The binder covers a surface formed by exposed helices and the neighbouring strands and loops of a putative GCN5-like N-acetyltransferase from Peptoclostridium. Every structure and binding effect here is a computed prediction and may be mistaken.

Target sequence: MLSKGEKTLIRRMEREDVDAMVTWPPYEDPLLKDYSFPQFTHGERDVWYGIKNSGLKKCFTVLTISGEVIGYISLRNVNIFSKKAEMGIVFSPKYVDAGYGRDAIKAFLDYYFNGMKYKKLVLRVAAFNRRAYRCYLACGFKYVDKSYMKVNIKKSDIPKDEEFKREKVFIKRGDKIKALFYRMEIST

Starting nanobody: QVKLQQSGGGLVQPGGSLRLSCAASESISSNDYYGWYRQAPGNQRELVATISVLGRTNYADSVKGRFTISRDNAKNTVYLQMNNLEPGDTAVYYCNLYKETHFDNVGAYWGQGTQVTVSS

In silico complex, binder last:
């Protein structure tokens, strides 16, 4: 165990954790479908685990106090000289909007800054993922800038939301839909 | 999207050899993993071999020492050299690519498949 929050535990990911993650239900919201964990065969789970833990990349499992695997945190673009990394995070849809994400992120930040002695953590979040953006703000992340990235979202699945239109959360570039992403960071 | 074009395959005698090829339509990145899978009629698709961007390979126990996966980054092509073929190797072989997404996940892309038949 590397860190403990009030209702979450953080440890290094083990291969067997991927077997638990394939049992997660998919996200029902079409905008969030790409956060759903794929229904991998056993061989594909080995590949996923290898990709996420190759080179300097590291993955961490988020568990409930009772030991249920509910999410993961990944580090990529790791710079061992500047002590900076980029965080990715995914949770089972069953555990969104109940404080588990915030608790786990705060517990991980304690390990990241005090255990690993790193200095800066960066992330990107889709602007349409308002829950995640608010969660990162509450954890002390600060907005840095924004950019558009290609997404696999159908035009018919884009909500007719006035705020999304006003903020240009989705745009068309040729044949592709792009979505707005925020870059955020937190430093010691 | 990425297209994977397979070639090679065919009919071979037991003990024979074949080389399968899989060409990607786009440049491969440092985050990409290539794999070969096979599926015989009535069976689940099973992993045969994988190769990482850094050249690290893994093999199913049933093919270790007989099959070799390799990649040519300049041609964006992955190969499966199959030696000492046995009738149990008869299957449709699929190459695939795994690529990290912007949502901290991994997507899979598949080739069209090629038949390998090992007959007595």
């Amino acid at each position: 165990m590397l860190s403990k929050g009030e209702k979450t535990l953080i440890r290094r990911m083990e291969r067997e954790d991927v077997d638990a993650m394939v049992t997660w239900p998919p996200y029902e919201d079409p905008l969030l479908k790409d956060y759903s964990f794929p229904q991998f065969t056993h061989g594909e789970r080995d590949v996923w685990y290898g990709i996420k833990n190759s080179g300097l990349k590291k993955c961490f499992t988020v568990l409930t106090i009772s030991g249920e695997v509910i999410g993961y945190i990944s580090l990529r673009n790791v710079n061992i000289f500047s002590k900076k990394a980029e965080m990715g995070i995914v949770f089972s849809p069953k555990y969104v909007d109940a404080g588990y994400g915030r608790d786990a992120i705060k517990a991980f930040l304690d390990y990241y800054f005090n255990g690993m002695k790193y200095k800066k953590l960066v992330l990107r979040v889709a602007a349409f993922n308002r829950r995640a953006y608010r969660c990162y703000l509450a954890c002390g992340f600060k907005y840095v800038d924004k950019s558009y990235m290609k997404v696999n979202i159908k035009k018919s699945d884009i909500p007719k939301d006035e705020e999304f239109k006003r903020e240009k959360v989705f745009i068309k570039r040729g044949d592709k839909i792009k979505a707005l992403f925020y870059r955020m960071e937190i430093s010691t | 999207q990425v297209k994977l074009q397979q070639s090679g395959g065919g009919l071979v005698q037991p003990g024979g050899s074949l080389r399968l090829s899989c060409a990607a339509s786009e440049s491969i990145s440092s985050n990409d993993y290539y794999g070969w899978y096979r599926q015989a009629p009535g069976n689940q698709r099973e992993l045969v071999a994988t190769i990482s961007v850094l050249g690290r390979t893994n093999y199913a126990d049933s093919v270790k020492g007989r099959f070799t996966i390799s990649r040519d980054n300049a041609k964006n092509t992955v190969y499966l050299q199959m030696n000492n073929l046995e009738p149990g190797d008869t299957a449709v072989y699929y190459c695939n690519l795994y690529k990290e997404t912007h949502f901290d996940n991994v997507g899979a892309y598949w080739g069209q498949g090629t038949q390998v038949t090992v007959s007595s």

Numbering runs sequentially along each chain, not by an antibody scheme. Substitutions are always in the binder, and each variant is made from and compared with the incumbent, the best design so far.

The first variant combines H102P, N105T and V106I in CDR3. His102 lies against target Met149 and Phe181, Asn105 hydrogen-bonds to the target's Ser36 backbone, and Val106 meets target Trp48 and Ile51. Predicted binding is stronger, making this the incumbent. Pro102 keeps the same partners, Thr105 switches to the target's Asp34 backbone and Tyr35, and Ile106 also reaches target Lys52. Binder Glu26 gains a salt bridge to target Lys150. The fit may be snugger, but no single substitution can be credited.

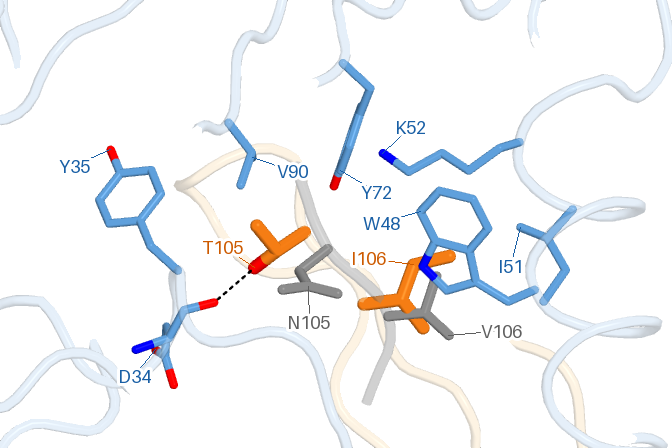
N105T and V106I near target Asp34, Tyr35, Trp48 and Ile51, with old side chains gray, new ones orange and target residues blue. In every panel, a dashed line is a polar contact in that particular model; the discussion ignores those that don't recur across predictions.

T105H replaces the threonine that meets target Asp34 and Tyr35. It is predicted to be severely damaging, and no reliable pose emerges. An imidazole ring may be too bulky here.

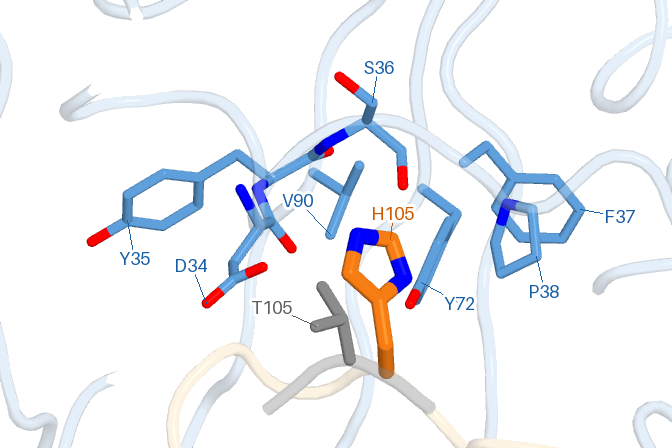
T105H near target Asp34 and Tyr35.

D104G removes a CDR3 carboxylate that pairs with target Arg76 but also lies near target Glu86. The change is predicted to be highly advantageous and is carried forward. Glycine keeps the backbone hydrogen bond to target Lys52, while binder framework residues Arg45 and Leu47 pick up target Thr41, Glu44 and Val47. Relief of charge repulsion, or a freer backbone, probably outweighs the lost salt bridge.

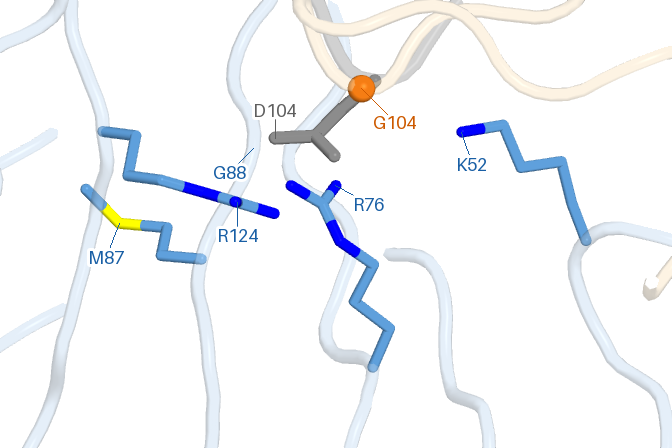
D104G near target Lys52 and Arg76.

Next come T50S, Y98L, P102R and G104Y. Thr50 in CDR2 grazes target Val47, while Tyr98 in CDR3 spans target Phe40, Val47, Trp48 and Ile51 and hydrogen-bonds to the Glu44 backbone. Pro102 and Gly104 meet target Met149 and Lys52, respectively. Predicted binding is far weaker, without a dependable pose. Losing the tyrosine or crowding the loop could each explain it.

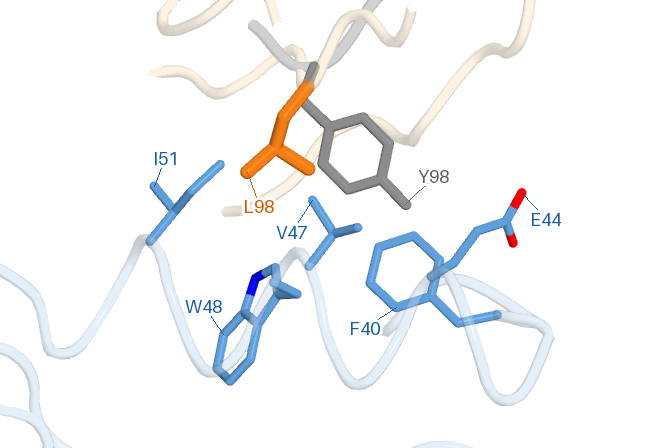
Y98L near target Phe40, Val47, Trp48 and Ile51.

I106L reshapes the side chain resting on target Trp48, Ile51 and Lys52. This is predicted to be beneficial, and the incumbent now carries leucine. The partners are unchanged, so moving the branch away from the backbone may simply suit this greasy patch better.

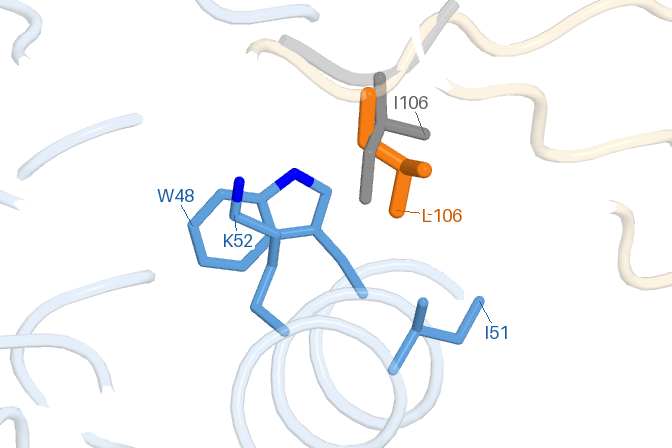
I106L near target Trp48, Ile51 and Lys52.

Y33T, K99R, E100P and A108L follow together. Tyr33 in CDR1 touches target Ile51. In CDR3, Lys99 has no lasting partner, Glu100 pairs with target Arg76, and Ala108 meets target Phe40. The set is predicted to be strongly deleterious. Thr33 keeps its contact, but Pro100 loses the target, and Leu108 extends to target Glu44, whose salt bridge with binder Arg45 disappears. Lost charge pairing is a plausible cause.

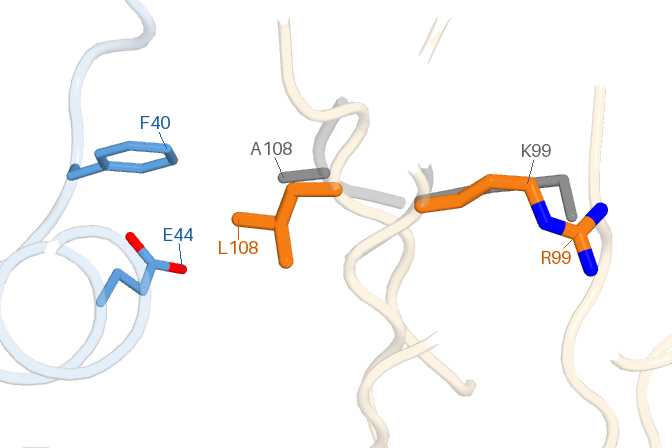
A108L and K99R, with target Phe40 and Glu44.

Another variant carries L54S, L106I, G107Y and A108L. Leu54 in CDR2 and Gly107 in CDR3 make no steady contact, Leu106 sits on the target's Trp48 patch, and Ala108 on its Phe40. Predicted binding is much weaker. Tyr107 hydrogen-bonds to target Asp34 and Leu108 reaches target Glu44 and Val47, but the pose shifts and binder Glu26 loses its salt bridge. The added bulk may push the nanobody out of place.

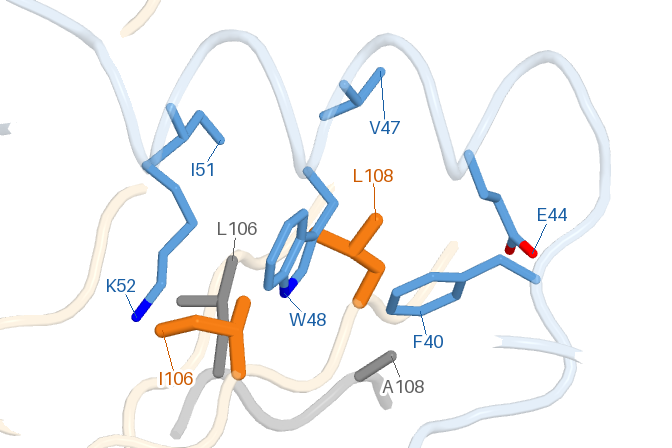
L106I and A108L near target Phe40, Glu44 and Trp48.

P102I exchanges the proline lying against target Met149 and Phe181. The prediction is that this is damaging. Isoleucine touches the same residues, but binder Tyr98 loses target Trp48, suggesting that proline helps by shaping the loop.

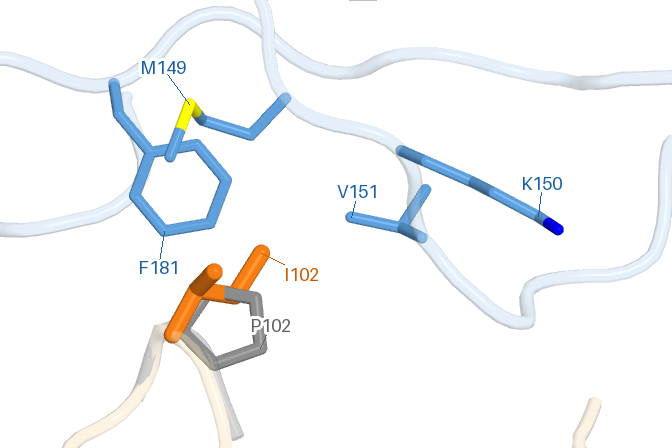
P102I near target Met149 and Phe181.

E26Q, Y33R, T101W and L106P alter the partners of target Lys150 (Glu26), Ile51 (Tyr33) and Trp48 (Leu106), along with Thr101, which has no steady contact. Together they are predicted to be very damaging, leaving no trustworthy pose. Proline at 106 could both distort the loop and uncover the hydrophobic patch, though its effect is not isolated.

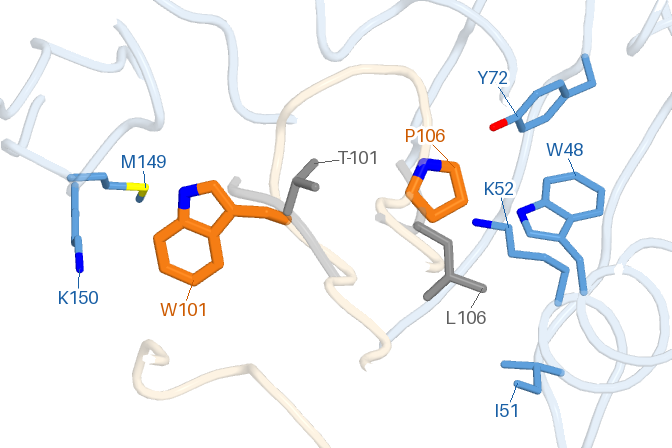
L106P and T101W, with target Trp48, Ile51 and Met149.

Y33T now appears alone, replacing the ring that touches target Ile51. It is predicted to be neutral, and the incumbent stays. Threonine maintains the contact, so the ring seems dispensable.

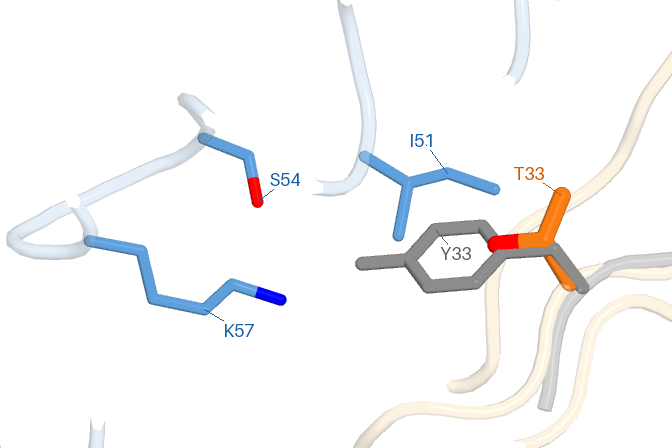
Y33T near target Ile51.

E26Y, Y33L and Y98K change the partner of target Lys150, the residue beside target Ile51, and the tyrosine spread across the target's Trp48 helix. Predicted binding becomes far weaker. The Lys150 salt bridge goes, Leu33 holds its contact, and Lys98 retains only target Val47 and Ile51. Replacing a broad aromatic face with a charged chain is the likeliest cost, although other changes accompany it.

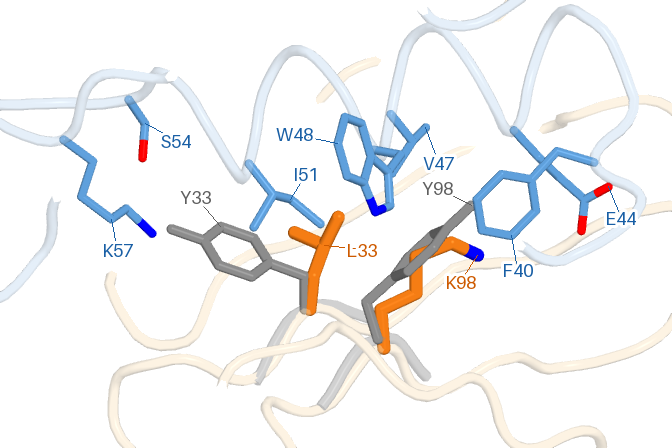
Y98K and Y33L near target Val47, Trp48 and Ile51.

G107K adds a side chain where glycine makes no steady contact. The predicted effect is strongly deleterious. Lysine only brushes target Asp34 and Asn152, while binder Arg45 loses its salt bridge and binder Ala108 leaves target Phe40. The loop may need glycine's small size or backbone freedom.

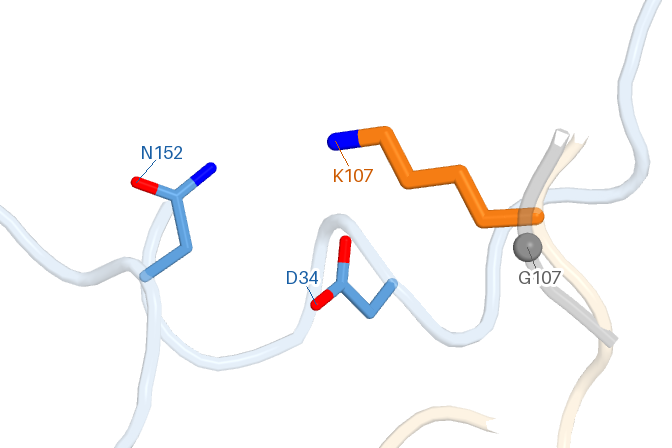
G107K near target Asp34 and Asn152.

I28L, Y33T and Y34L in CDR1 come with V53G in CDR2. Of the old residues, only Tyr33 steadily touches the target, at Ile51. The combination is predicted to be advantageous and becomes the incumbent. No new contacts appear to explain this. Since Y33T alone is neutral, the others may contribute indirectly through loop conformation.

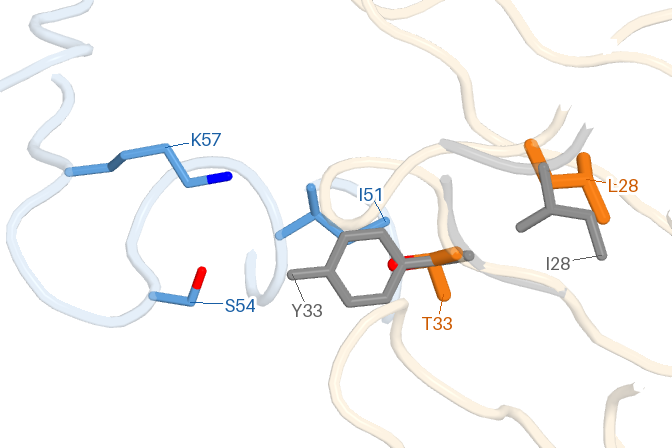
Y33T and I28L, with target Ile51.

P102G, G104R, T105P and L106F rewrite the CDR3 residues that meet target Met149, Lys52, Asp34 and Trp48, respectively. Predicted binding is much weaker, and the complex cannot be modelled with confidence. Moving the proline and adding bulk probably disrupts the loop's shape.

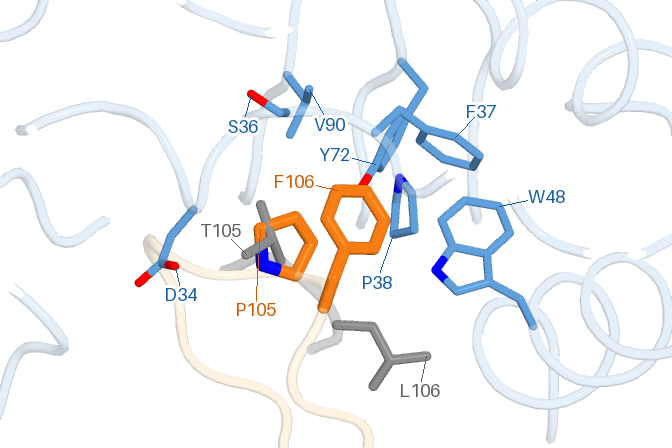
L106F and T105P near target Asp34 and Trp48.

F103M replaces the CDR3 ring nestled among target Asp34, Tyr35, Phe128, Val151 and Phe181. It is predicted to be tolerated, without displacing the incumbent. Methionine keeps only target Tyr35 and Phe181, but a new backbone hydrogen bond from binder Pro102 to target Arg76 may compensate.

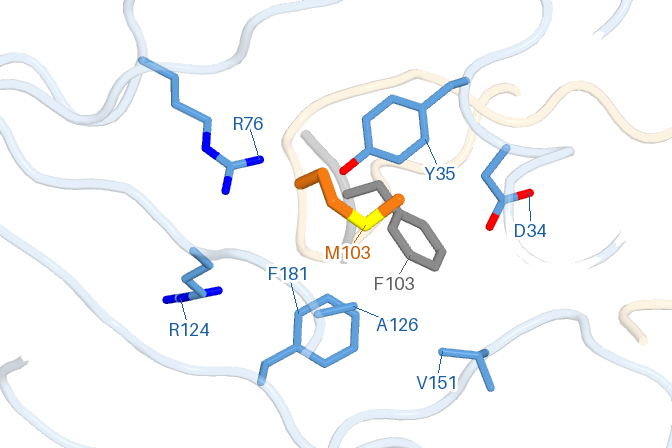
F103M near target Tyr35, Val151 and Phe181.

L106T puts a smaller, polar residue in place of the leucine on target Trp48, Ile51 and Lys52. This is predicted to be highly damaging. Threonine reaches only Trp48, presumably leaving too much of the patch uncovered.

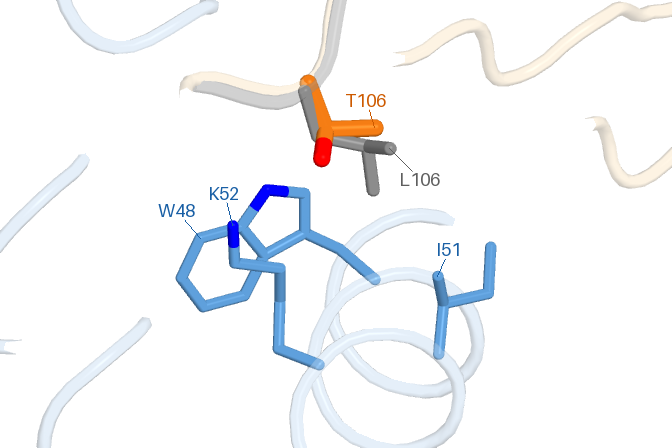
L106T near target Trp48, Ile51 and Lys52.

E26Y, T50S and F103Y alter the residues contacting target Lys150, Val47 and the pocket around Tyr35. Predicted binding is about the same, so the incumbent stands. Tyr26 makes no steady contact, Ser50 merely skims Val47, and Tyr103 keeps most of the pocket. The Lys150 salt bridge therefore looks expendable.

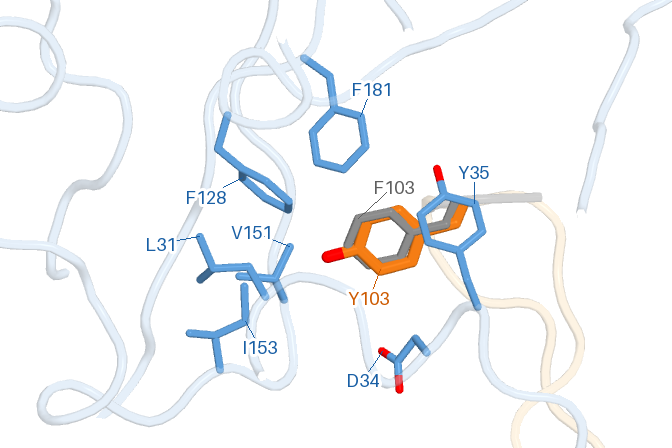
F103Y near target Tyr35, Phe128 and Phe181.

F103Y alone adds a hydroxyl to the ring in that same pocket. It is predicted to be neutral and is not kept. Tyrosine loses target Val151 but retains the aromatic neighbours, which apparently suffices.

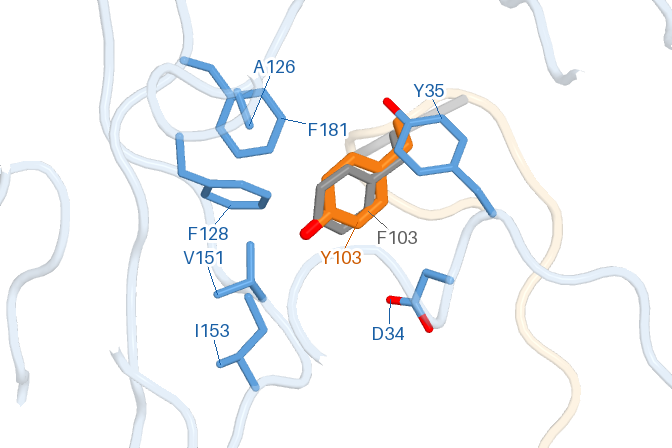
F103Y near target Phe128, Val151 and Phe181.

The best design overall carries I28L, Y33T, Y34L, V53G, H102P, D104G, N105T and V106L. Its interface is modelled confidently, and its predicted binding is far stronger than that of the starting nanobody.

Final sequence: QVKLQQSGGGLVQPGGSLRLSCAASESLSSNDTLGWYRQAPGNQRELVATISGLGRTNYADSVKGRFTISRDNAKNTVYLQMNNLEPGDTAVYYCNLYKETPFGTLGAYWGQGTQVTVSS

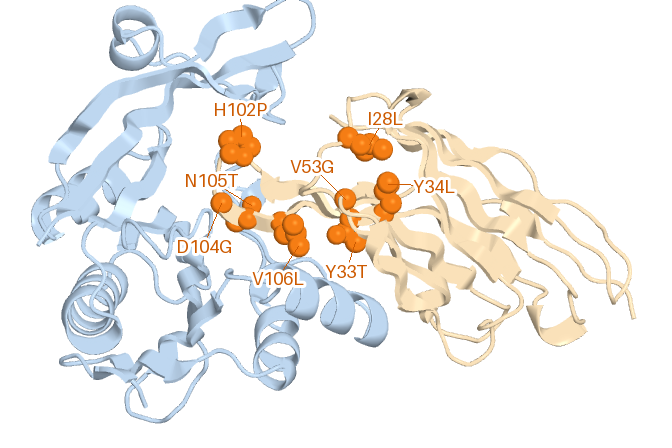
The final complex, target pale blue and binder pale orange, with side chains that differ from the start as orange spheres.

The predictions favor an interface carried by CDR3. The target's hydrophobic face around Val47, Trp48 and Ile51 is best covered by binder Leu106 and Tyr98, though the tyrosine is never varied alone. The pocket at target Tyr35 and Phe181 accepts phenylalanine, tyrosine or methionine at binder position 103. Around it, the loop does best with proline at 102, glycine at 104 and 107, and a compact threonine at 105. Salt bridges from binder Arg45 to target Glu44 and binder Glu100 to target Arg76 appear to lend support, while binder positions 26, 33 and 50 have some latitude. The predictions argue against a carboxylate at 104, a small polar residue at 106, and bulk at 105, 107 and possibly 108.